Interviewer: How does a helical minibinder grip a site where lysines and arginines crowd around an exposed tyrosine and a stretch of open backbone? That is the problem posed by this DUF6883 domain-containing protein.

The target sequence is MENYLLNNKHPEGKSKAKFLKDVLGYKSGDGKILHDNLVKAVLNKKPVKVENTSYRIKNTYKIKLVGKNNKEITANVVCIFQKDSGKTKYRIITVYPDKR

The starting binder is SRAILEAMIKILMNIEEPLAGFAMGTGDDELSELSERLNDLITRIPRAVETGRGSVEELQREAARLLSEIRPTTARVIERLANQ

Backbone model:
């Protein structure tokens, strides 16, 4: 059945910013600590998907992300790291709850 | 032509990168959605050309429509910041 493909789902109407704030405590302006914690969370992990074209590489991870101020709070997230052609570093493209 | 297509893709990449950063920094969900759609097209267009599968023209039209949505949405978010 192709219903799953025809239902190509963005997060089910829930705000990514609200999830990161209300569940994990990351507010506007916390980009650096969020980035650092995501880098730690993917360390030594294998991406669940790798997309490679002549313009970019995308690595998709399913990992647990810790809360900003309370490492005992965690949530399962999908996170995508991307390296564009001509760049040496990956950047975070998106982070959203894994249970979508 | 191939050269024109490559220039178009680089233009889209140069728009997408700062847009993604702005969307993430402000936490705006509408911009995040548009930024992710643009990111996806930047992957899909070269893939369609390389494999011969799918319609490059339809993807190009989708990109043009997407850019027409990005401009007013970006303006709205900028104005919201100015009012904070």
């Amino acid at each position: 059945m192709e219903n799953y493909l025809l239902n190509n789902k963005h997060p089910e109407g829930k705000s990514k910013a609200k999830f990161l704030k209300d569940v994990l405590g990351y507010k506007s302006g916390d980009g650096k600590i969020l980035h650092d914690n995501l880098v730690k969370a993917v360390l030594n992990k294998k991406p669940v998907k790798v997309e490679n074209t002549s313009y970019r590489i995308k690595n998709t991870y399913k990992i647990k992300l810790v809360g900003k101020n309370n490492k005992e709070i965690t949530a399962n997230v999908v996170c995508i790291f991307q390296k564009d052609s001509g760049k040496t570093k990956y950047r975070i493209i998106t982070v959203y709850p894994d249970k979508r | 032509s191939r050269a024109i297509l490559e220039a178009m893709i680089k233009i889209l990449m140069n728009i997408e990168e700062p847009l993604a950063g702005f969307a993430m920094g402000t936490g705006d969900d509408e911009l995040s959605e548009l930024s992710e759609r643009l990111n996806d097209l930047i992957t899909r267009i070269p893939r369609a050309v390389e494999t011969g599968r799918g319609s490059v023209e339809e993807l190009q039209r989708e990109a043009a429509r997407l850019l027409s949505e990005i401009r007013p949405t970006t303006a709205r978010v900028i104005e919201r910041l100015a009012n904070q």

Designer: It has to cover the nonpolar patches while giving partners to the polar groups it takes out of water. However plausible, the structures and binding effects here are computed, not measured.

Interviewer: What does the candidate E17D+E36Q+R76K do?

Designer: Binder E17 forms a salt bridge with target K87 and lies against R91, while binder E36 pairs with target K16 and hydrogen-bonds to T94. Binder R76 has no lasting target contact. Predicted binding is weaker. The binder cannot be placed reliably, so no new contacts explain the loss, and the start remains the parent sequence.

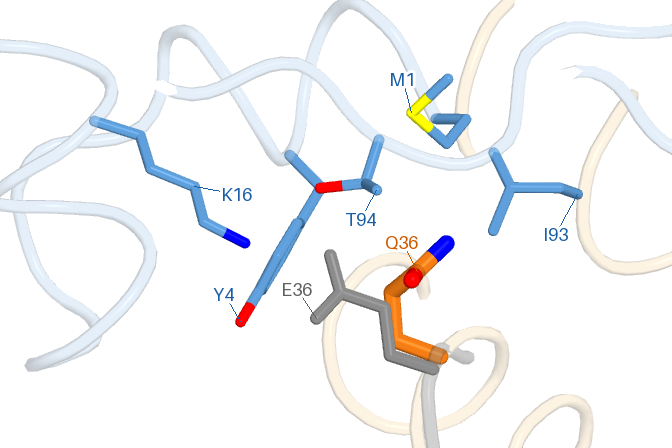
E36Q, with the old side chain gray, the new one orange, and target residues including K16, I93 and T94 blue. These views use one predicted model apiece and draw its polar contacts as dashes; a bond that most other predictions lack is treated as absent in the text.

Interviewer: And A20N, in the first helix?

Designer: The alanine only grazes target R91. With asparagine, predicted binding is much stronger, and this becomes the parent sequence. The amide hydrogen-bonds to target R91 and the backbone of I93, and also rests against I93. It probably supplies polar partners that a methyl group cannot offer this strand.

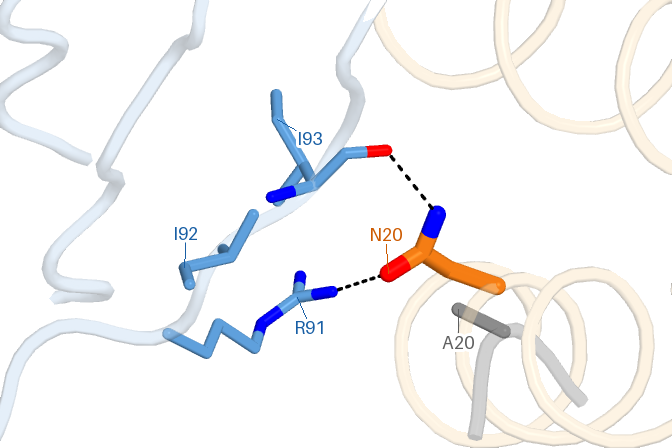
A20N beside target R91, I92 and I93.

Interviewer: What about M13Q+E17D+E30A?

Designer: Binder M13 lies against target Y55 and D84, binder E17 pairs with target K87, and binder E30 has no regular partner. This candidate has much weaker predicted binding. The new aspartate bridges to target K87 and R91, but the glutamine hardly reaches Y55, R56 or D84. Lost methionine packing is a plausible cause, though it isn't isolated.

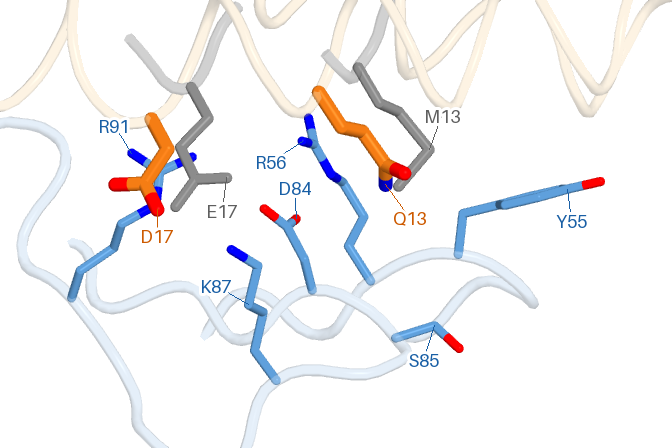
E17D and M13Q with target Y55, R56, D84, K87 and R91.

Interviewer: How does P46I fare, in the second helix?

Designer: The proline touches target Y55. Predicted binding is stronger, and the swap joins the parent sequence. Isoleucine spans target T53, Y55 and R56, while binder T43 and E50 gain hydrogen bonds to target K58 and the S54 backbone, respectively. Broader packing may be responsible, and removing a proline may also steady the helix.

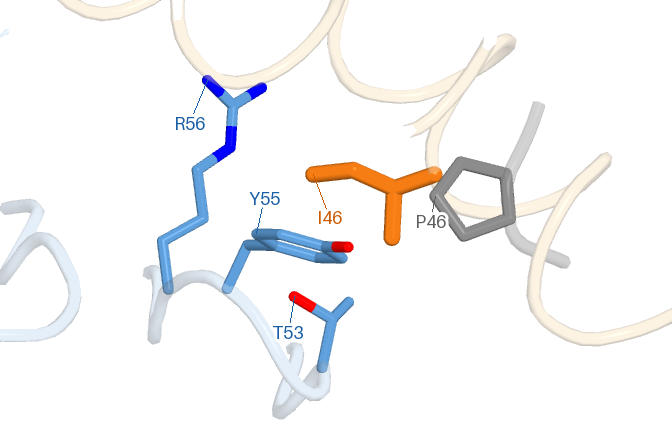
P46I with target T53, Y55 and R56.

Interviewer: What happens with E6Q?

Designer: Binder E6 just brushes target Y55. Predicted binding is essentially unchanged, so the swap isn't kept. Glutamine is equally marginal there, suggesting that the charge matters little.

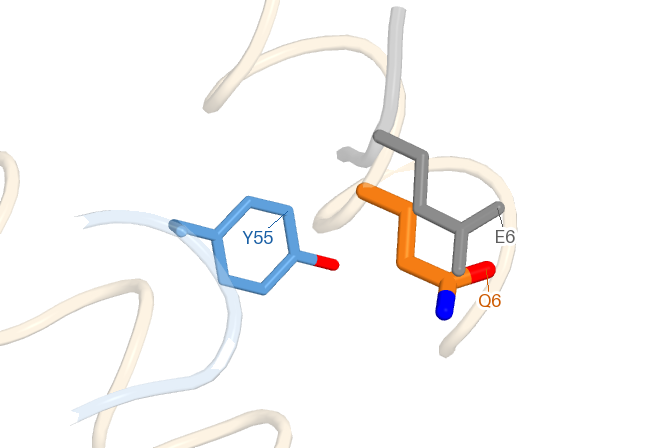
E6Q near target Y55.

Interviewer: And R47H?

Designer: Binder R47 makes a salt bridge with target E51. The swap leaves predicted binding about level. Histidine holds no lasting contact, so the bridge appears dispensable, perhaps because water competes well for those charges.

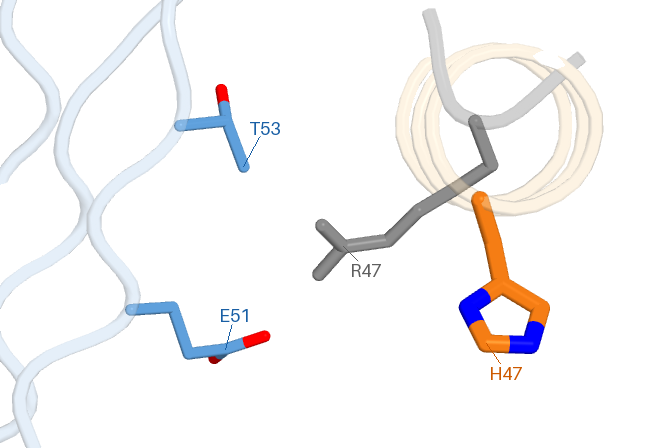
R47H near target E51 and T53.

Interviewer: What does N20F do?

Designer: Binder N20 hydrogen-bonds to target R91 and the I93 backbone. Predicted binding becomes much weaker. The ring lies against both residues but cannot replace those bonds. The binder shifts, and its M24 loses contact with target I92. The position seems to need hydrogen bonding more than bulk.

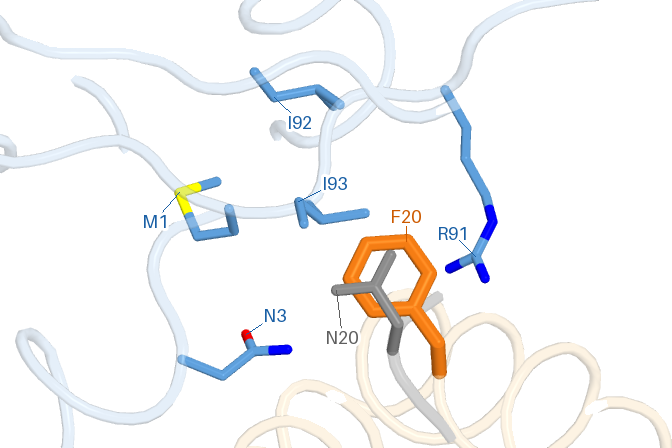
N20F with target R91, I92 and I93.

Interviewer: How about E36Q+R47W+E50L?

Designer: Binder E36 engages target K16 and T94, binder R47 pairs with target E51, and binder E50 hydrogen-bonds to target S54. There is no clear change in predicted binding, and the parent sequence stays. Glutamine bonds to the target's I93 backbone, tryptophan finds no stable partner, and leucine meets target T53. The new contacts may offset the lost ones.

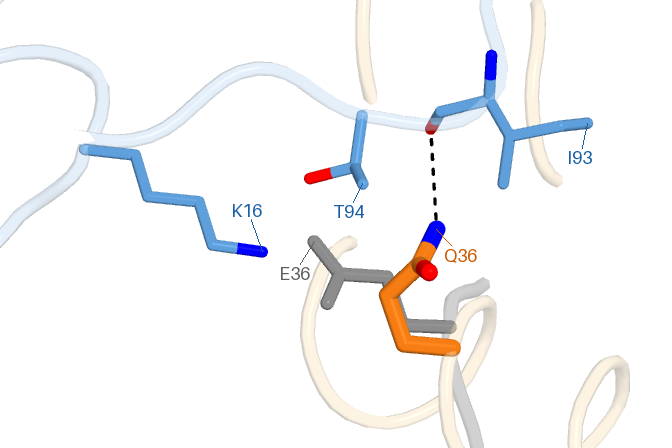
E36Q with target K16, I93 and T94.

Interviewer: And E6I?

Designer: The glutamate sits at the fringe of target Y55. Predicted binding holds steady. Isoleucine scarcely reaches the ring either, so this position is probably too peripheral for a hydrophobic side chain to help.

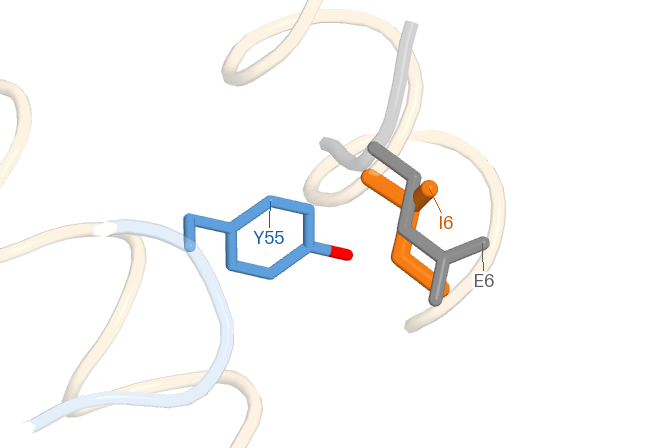
E6I near target Y55.

Interviewer: What comes of E17D+E36Q+N39D?

Designer: Binder E17 and E36 pair with target K87 and K16, respectively, and binder N39 hydrogen-bonds to target R56, K58 and Q82. The result is weaker predicted binding. Both aspartates form salt bridges, but the K16 and Q82 contacts disappear, and the shifted binder loses the bond from its N20 to the target's I93 backbone. Extra charge pairs apparently fail to compensate, though the blame can't be divided here.

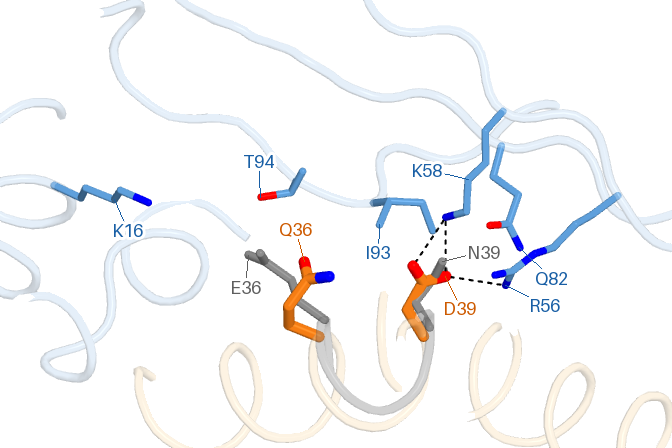
N39D and E36Q with target K16, R56, K58, Q82 and T94.

Interviewer: What about E6I+G25L+S32Y?

Designer: Binder E6 skims target Y55, binder G25 shares a backbone hydrogen bond with target G29, and binder S32 bonds to target K16. Predicted binding is much the same, so none is kept. Isoleucine stays peripheral, leucine preserves the backbone bond, and tyrosine leans on K16, possibly an even trade for the serine's bond.

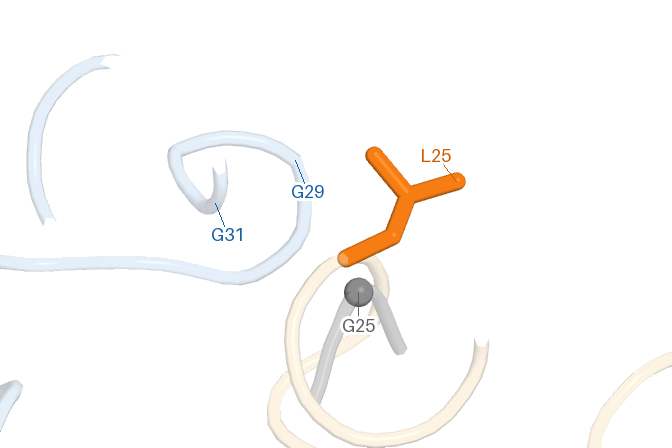
G25L beside target G29 and G31.

Interviewer: And E17Q+I42Y+I46Y?

Designer: Binder E17 pairs with target K87. Both isoleucines contact target R56, with binder I46 also covering target T53 and Y55. Predicted binding is far weaker. Glutamine bonds to target D84, binder Y42 bonds to target Q82, and binder Y46 still touches T53 and Y55. However, the binder moves, and its N39 loses its bonds to target R56. The rings may be too bulky, although no swap is isolated.

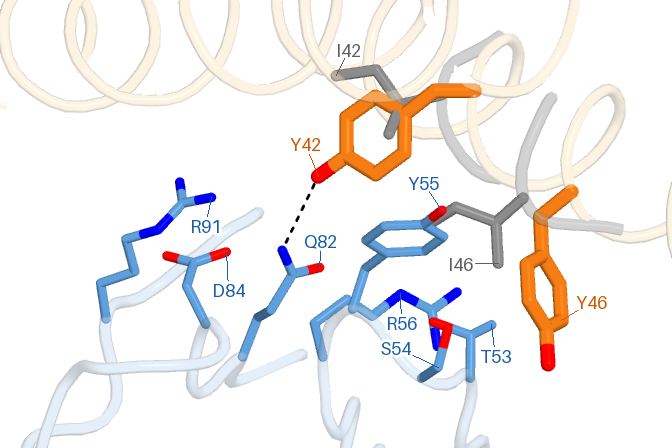
I46Y and I42Y with target T53, Y55, R56 and Q82.

Interviewer: How does M24Y do?

Designer: Binder M24 rests on target I92. With tyrosine, predicted binding is weaker. The ring contacts target L34 instead, which suggests that it fits poorly where the flexible methionine sits.

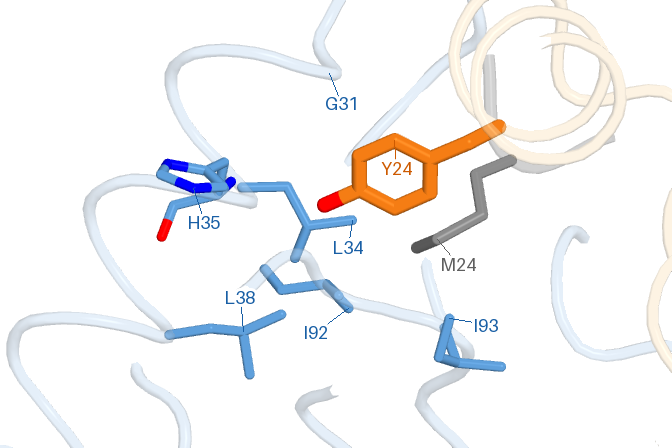
M24Y with target L34, I92 and I93.

Interviewer: And E50L by itself?

Designer: Binder E50 hydrogen-bonds to the side chain and backbone of target S54. Predicted binding hardly moves, and the parent sequence stands. Leucine settles against target T53, apparently exchanging one modest contact for another.

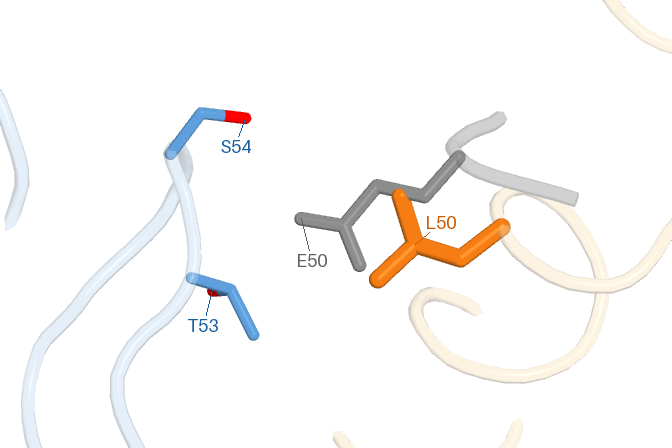
E50L beside target T53 and S54.

Interviewer: What about E17F+M24L+R47Y?

Designer: Binder E17 pairs with target K87 but sits near the like charge of D84. Binder M24 and R47 contact target I92 and E51, respectively. Predicted binding is comparable, and nothing carries forward. Phenylalanine lies along target K87 and R91, leucine keeps the I92 contact, and tyrosine has no steady partner. Packing may substitute for charge pairing at binder position 17.

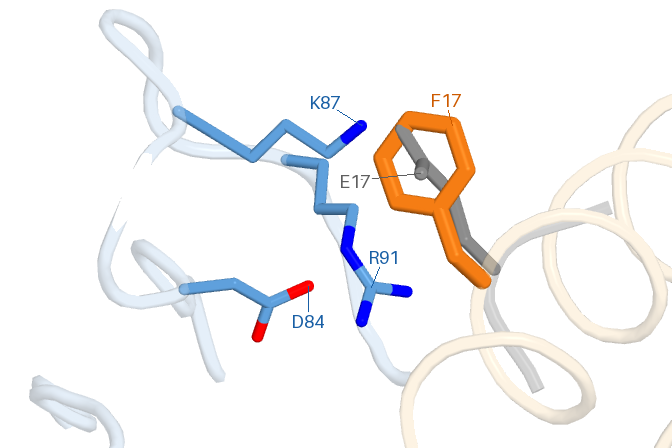
E17F with target D84, K87 and R91.

Interviewer: What happens with D29A+D40R+T43D?

Designer: Binder D29 hydrogen-bonds to target S15 and the A17 backbone. Binder D40 grazes target K58, and binder T43 bonds to target R56 and K58. Predicted binding is stronger, and all three enter the parent sequence. Alanine tucks against target G13 and K14, arginine pairs with target E12, and aspartate bridges target R56 and K58. The binder shifts, moving its N20 from the backbone of target I93 to that of I92. Better charge matching is a likely contributor, but the credit belongs to the group.

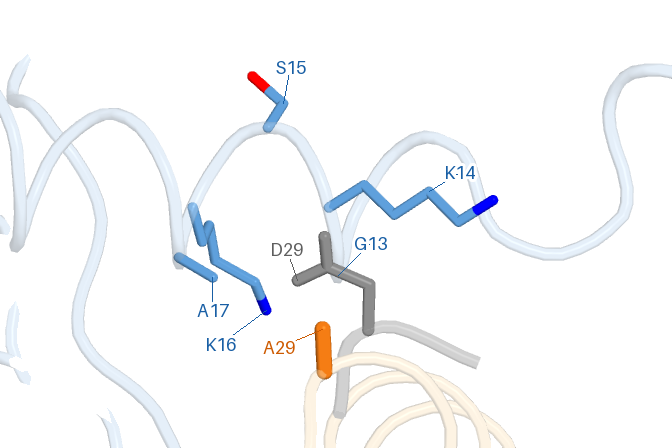
D29A with target G13, K14, S15, K16 and A17.

Interviewer: And E16F+E17D+M24E?

Designer: Binder E16 and E17 pair with target R91 and K87, respectively, and binder M24 covers target I92. Predicted binding turns out much weaker. Phenylalanine lies against R91 and aspartate bridges K87 and R91, while the new glutamate leaves I92 for target M1, near the negative E2. The binder is displaced, and its N20 loses its hydrogen bonds. That disruption may explain the combined result.

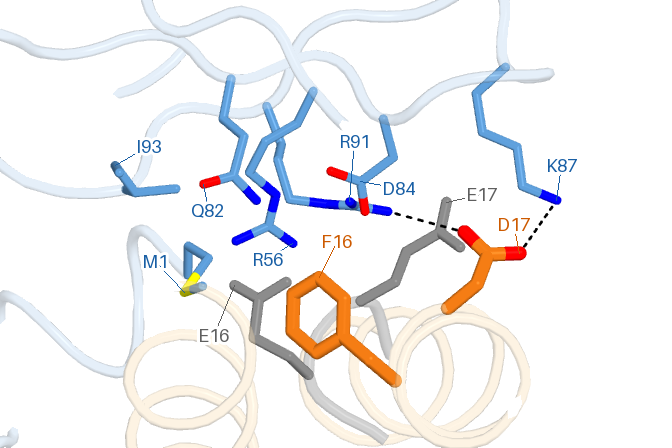
E16F and E17D with target R56, D84, K87 and R91.

Interviewer: How about E16S+N39I+I42Q?

Designer: Binder E16 pairs with target R91, binder N39 bonds to target R56, K58 and Q82, and binder I42 presses on R56. Together, the swaps give far weaker predicted binding. In the altered pose, serine bonds to R91, isoleucine retains only a contact with target I93, and glutamine scarcely meets Q82. Losing the asparagine's network probably hurts, though the other swaps may too.

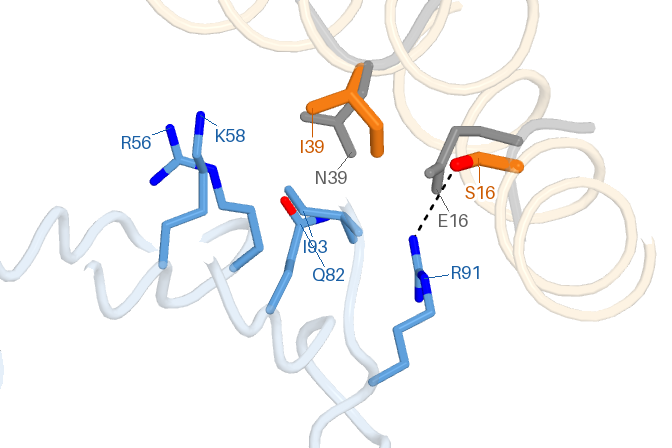
N39I and E16S with target R56, K58, Q82, R91 and I93.

Interviewer: And N39D alone?

Designer: Besides bonding to target R56, K58 and Q82, the asparagine touches I93. Predicted binding is weaker, so the parent sequence keeps N39. Aspartate forms salt bridges with target R56 and K58 but loses Q82 and I93. An amide can both donate and accept hydrogen bonds, whereas a carboxylate only accepts, which may matter more here than charge.

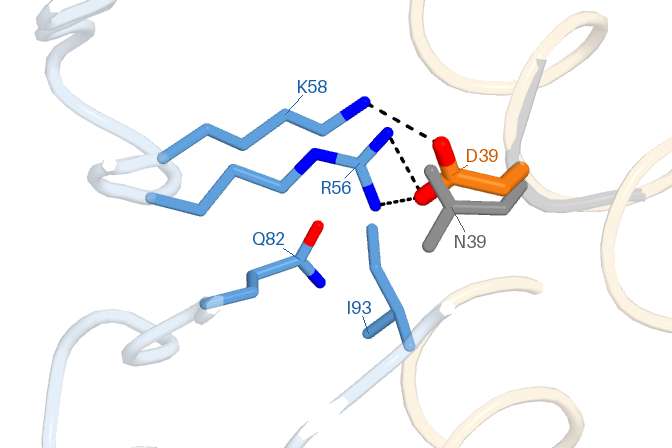
N39D with target R56, K58, Q82 and I93.

Interviewer: Which candidate ranks highest overall?

Designer: The one carrying A20N+D29A+D40R+T43D+P46I. Its interface is modelled with confidence, and its predicted binding is much stronger than that of the start.

Its sequence is SRAILEAMIKILMNIEEPLNGFAMGTGDAELSELSERLNRLIDRIIRAVETGRGSVEELQREAARLLSEIRPTTARVIERLANQ

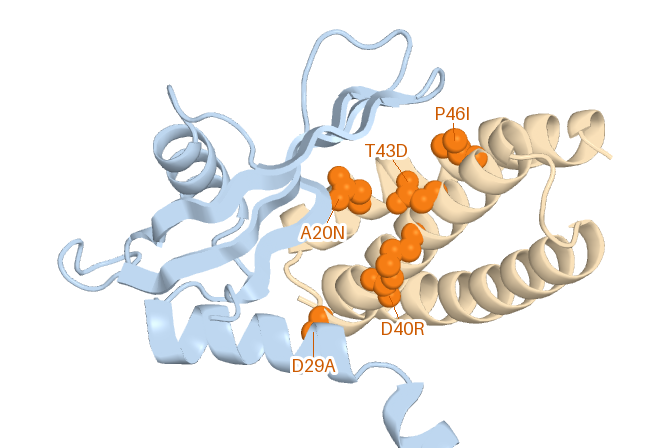
The whole final complex, with the target pale blue, the binder pale orange, and side chains that differ from the start as orange spheres.

Interviewer: So what does this target want from a binder?

Designer: The predictions favor asparagine at binder positions 20 and 39, the first bonding to target R91 and the adjoining backbone, the second to target R56, K58 and Q82. They favor aliphatic packing too, with binder I46 over target T53, Y55 and R56, and methionine or perhaps leucine at binder position 24 against target I92. Single swaps support all four positions.

Grouped swaps suggest keeping binder M13, E16 and I42, and taking A29, R40 and D43 as a set, with the two charges facing target E12 and the R56 and K58 pair. Binder positions 6, 47 and 50 tolerate the replacements tried. The predictions disfavor phenylalanine at binder position 20, tyrosine at 24, aspartate at 39 and, less certainly, large rings at 42 and 46. Even on this positively charged surface, they favor an added salt bridge only when the central asparagines keep hydrogen-bond partners around them.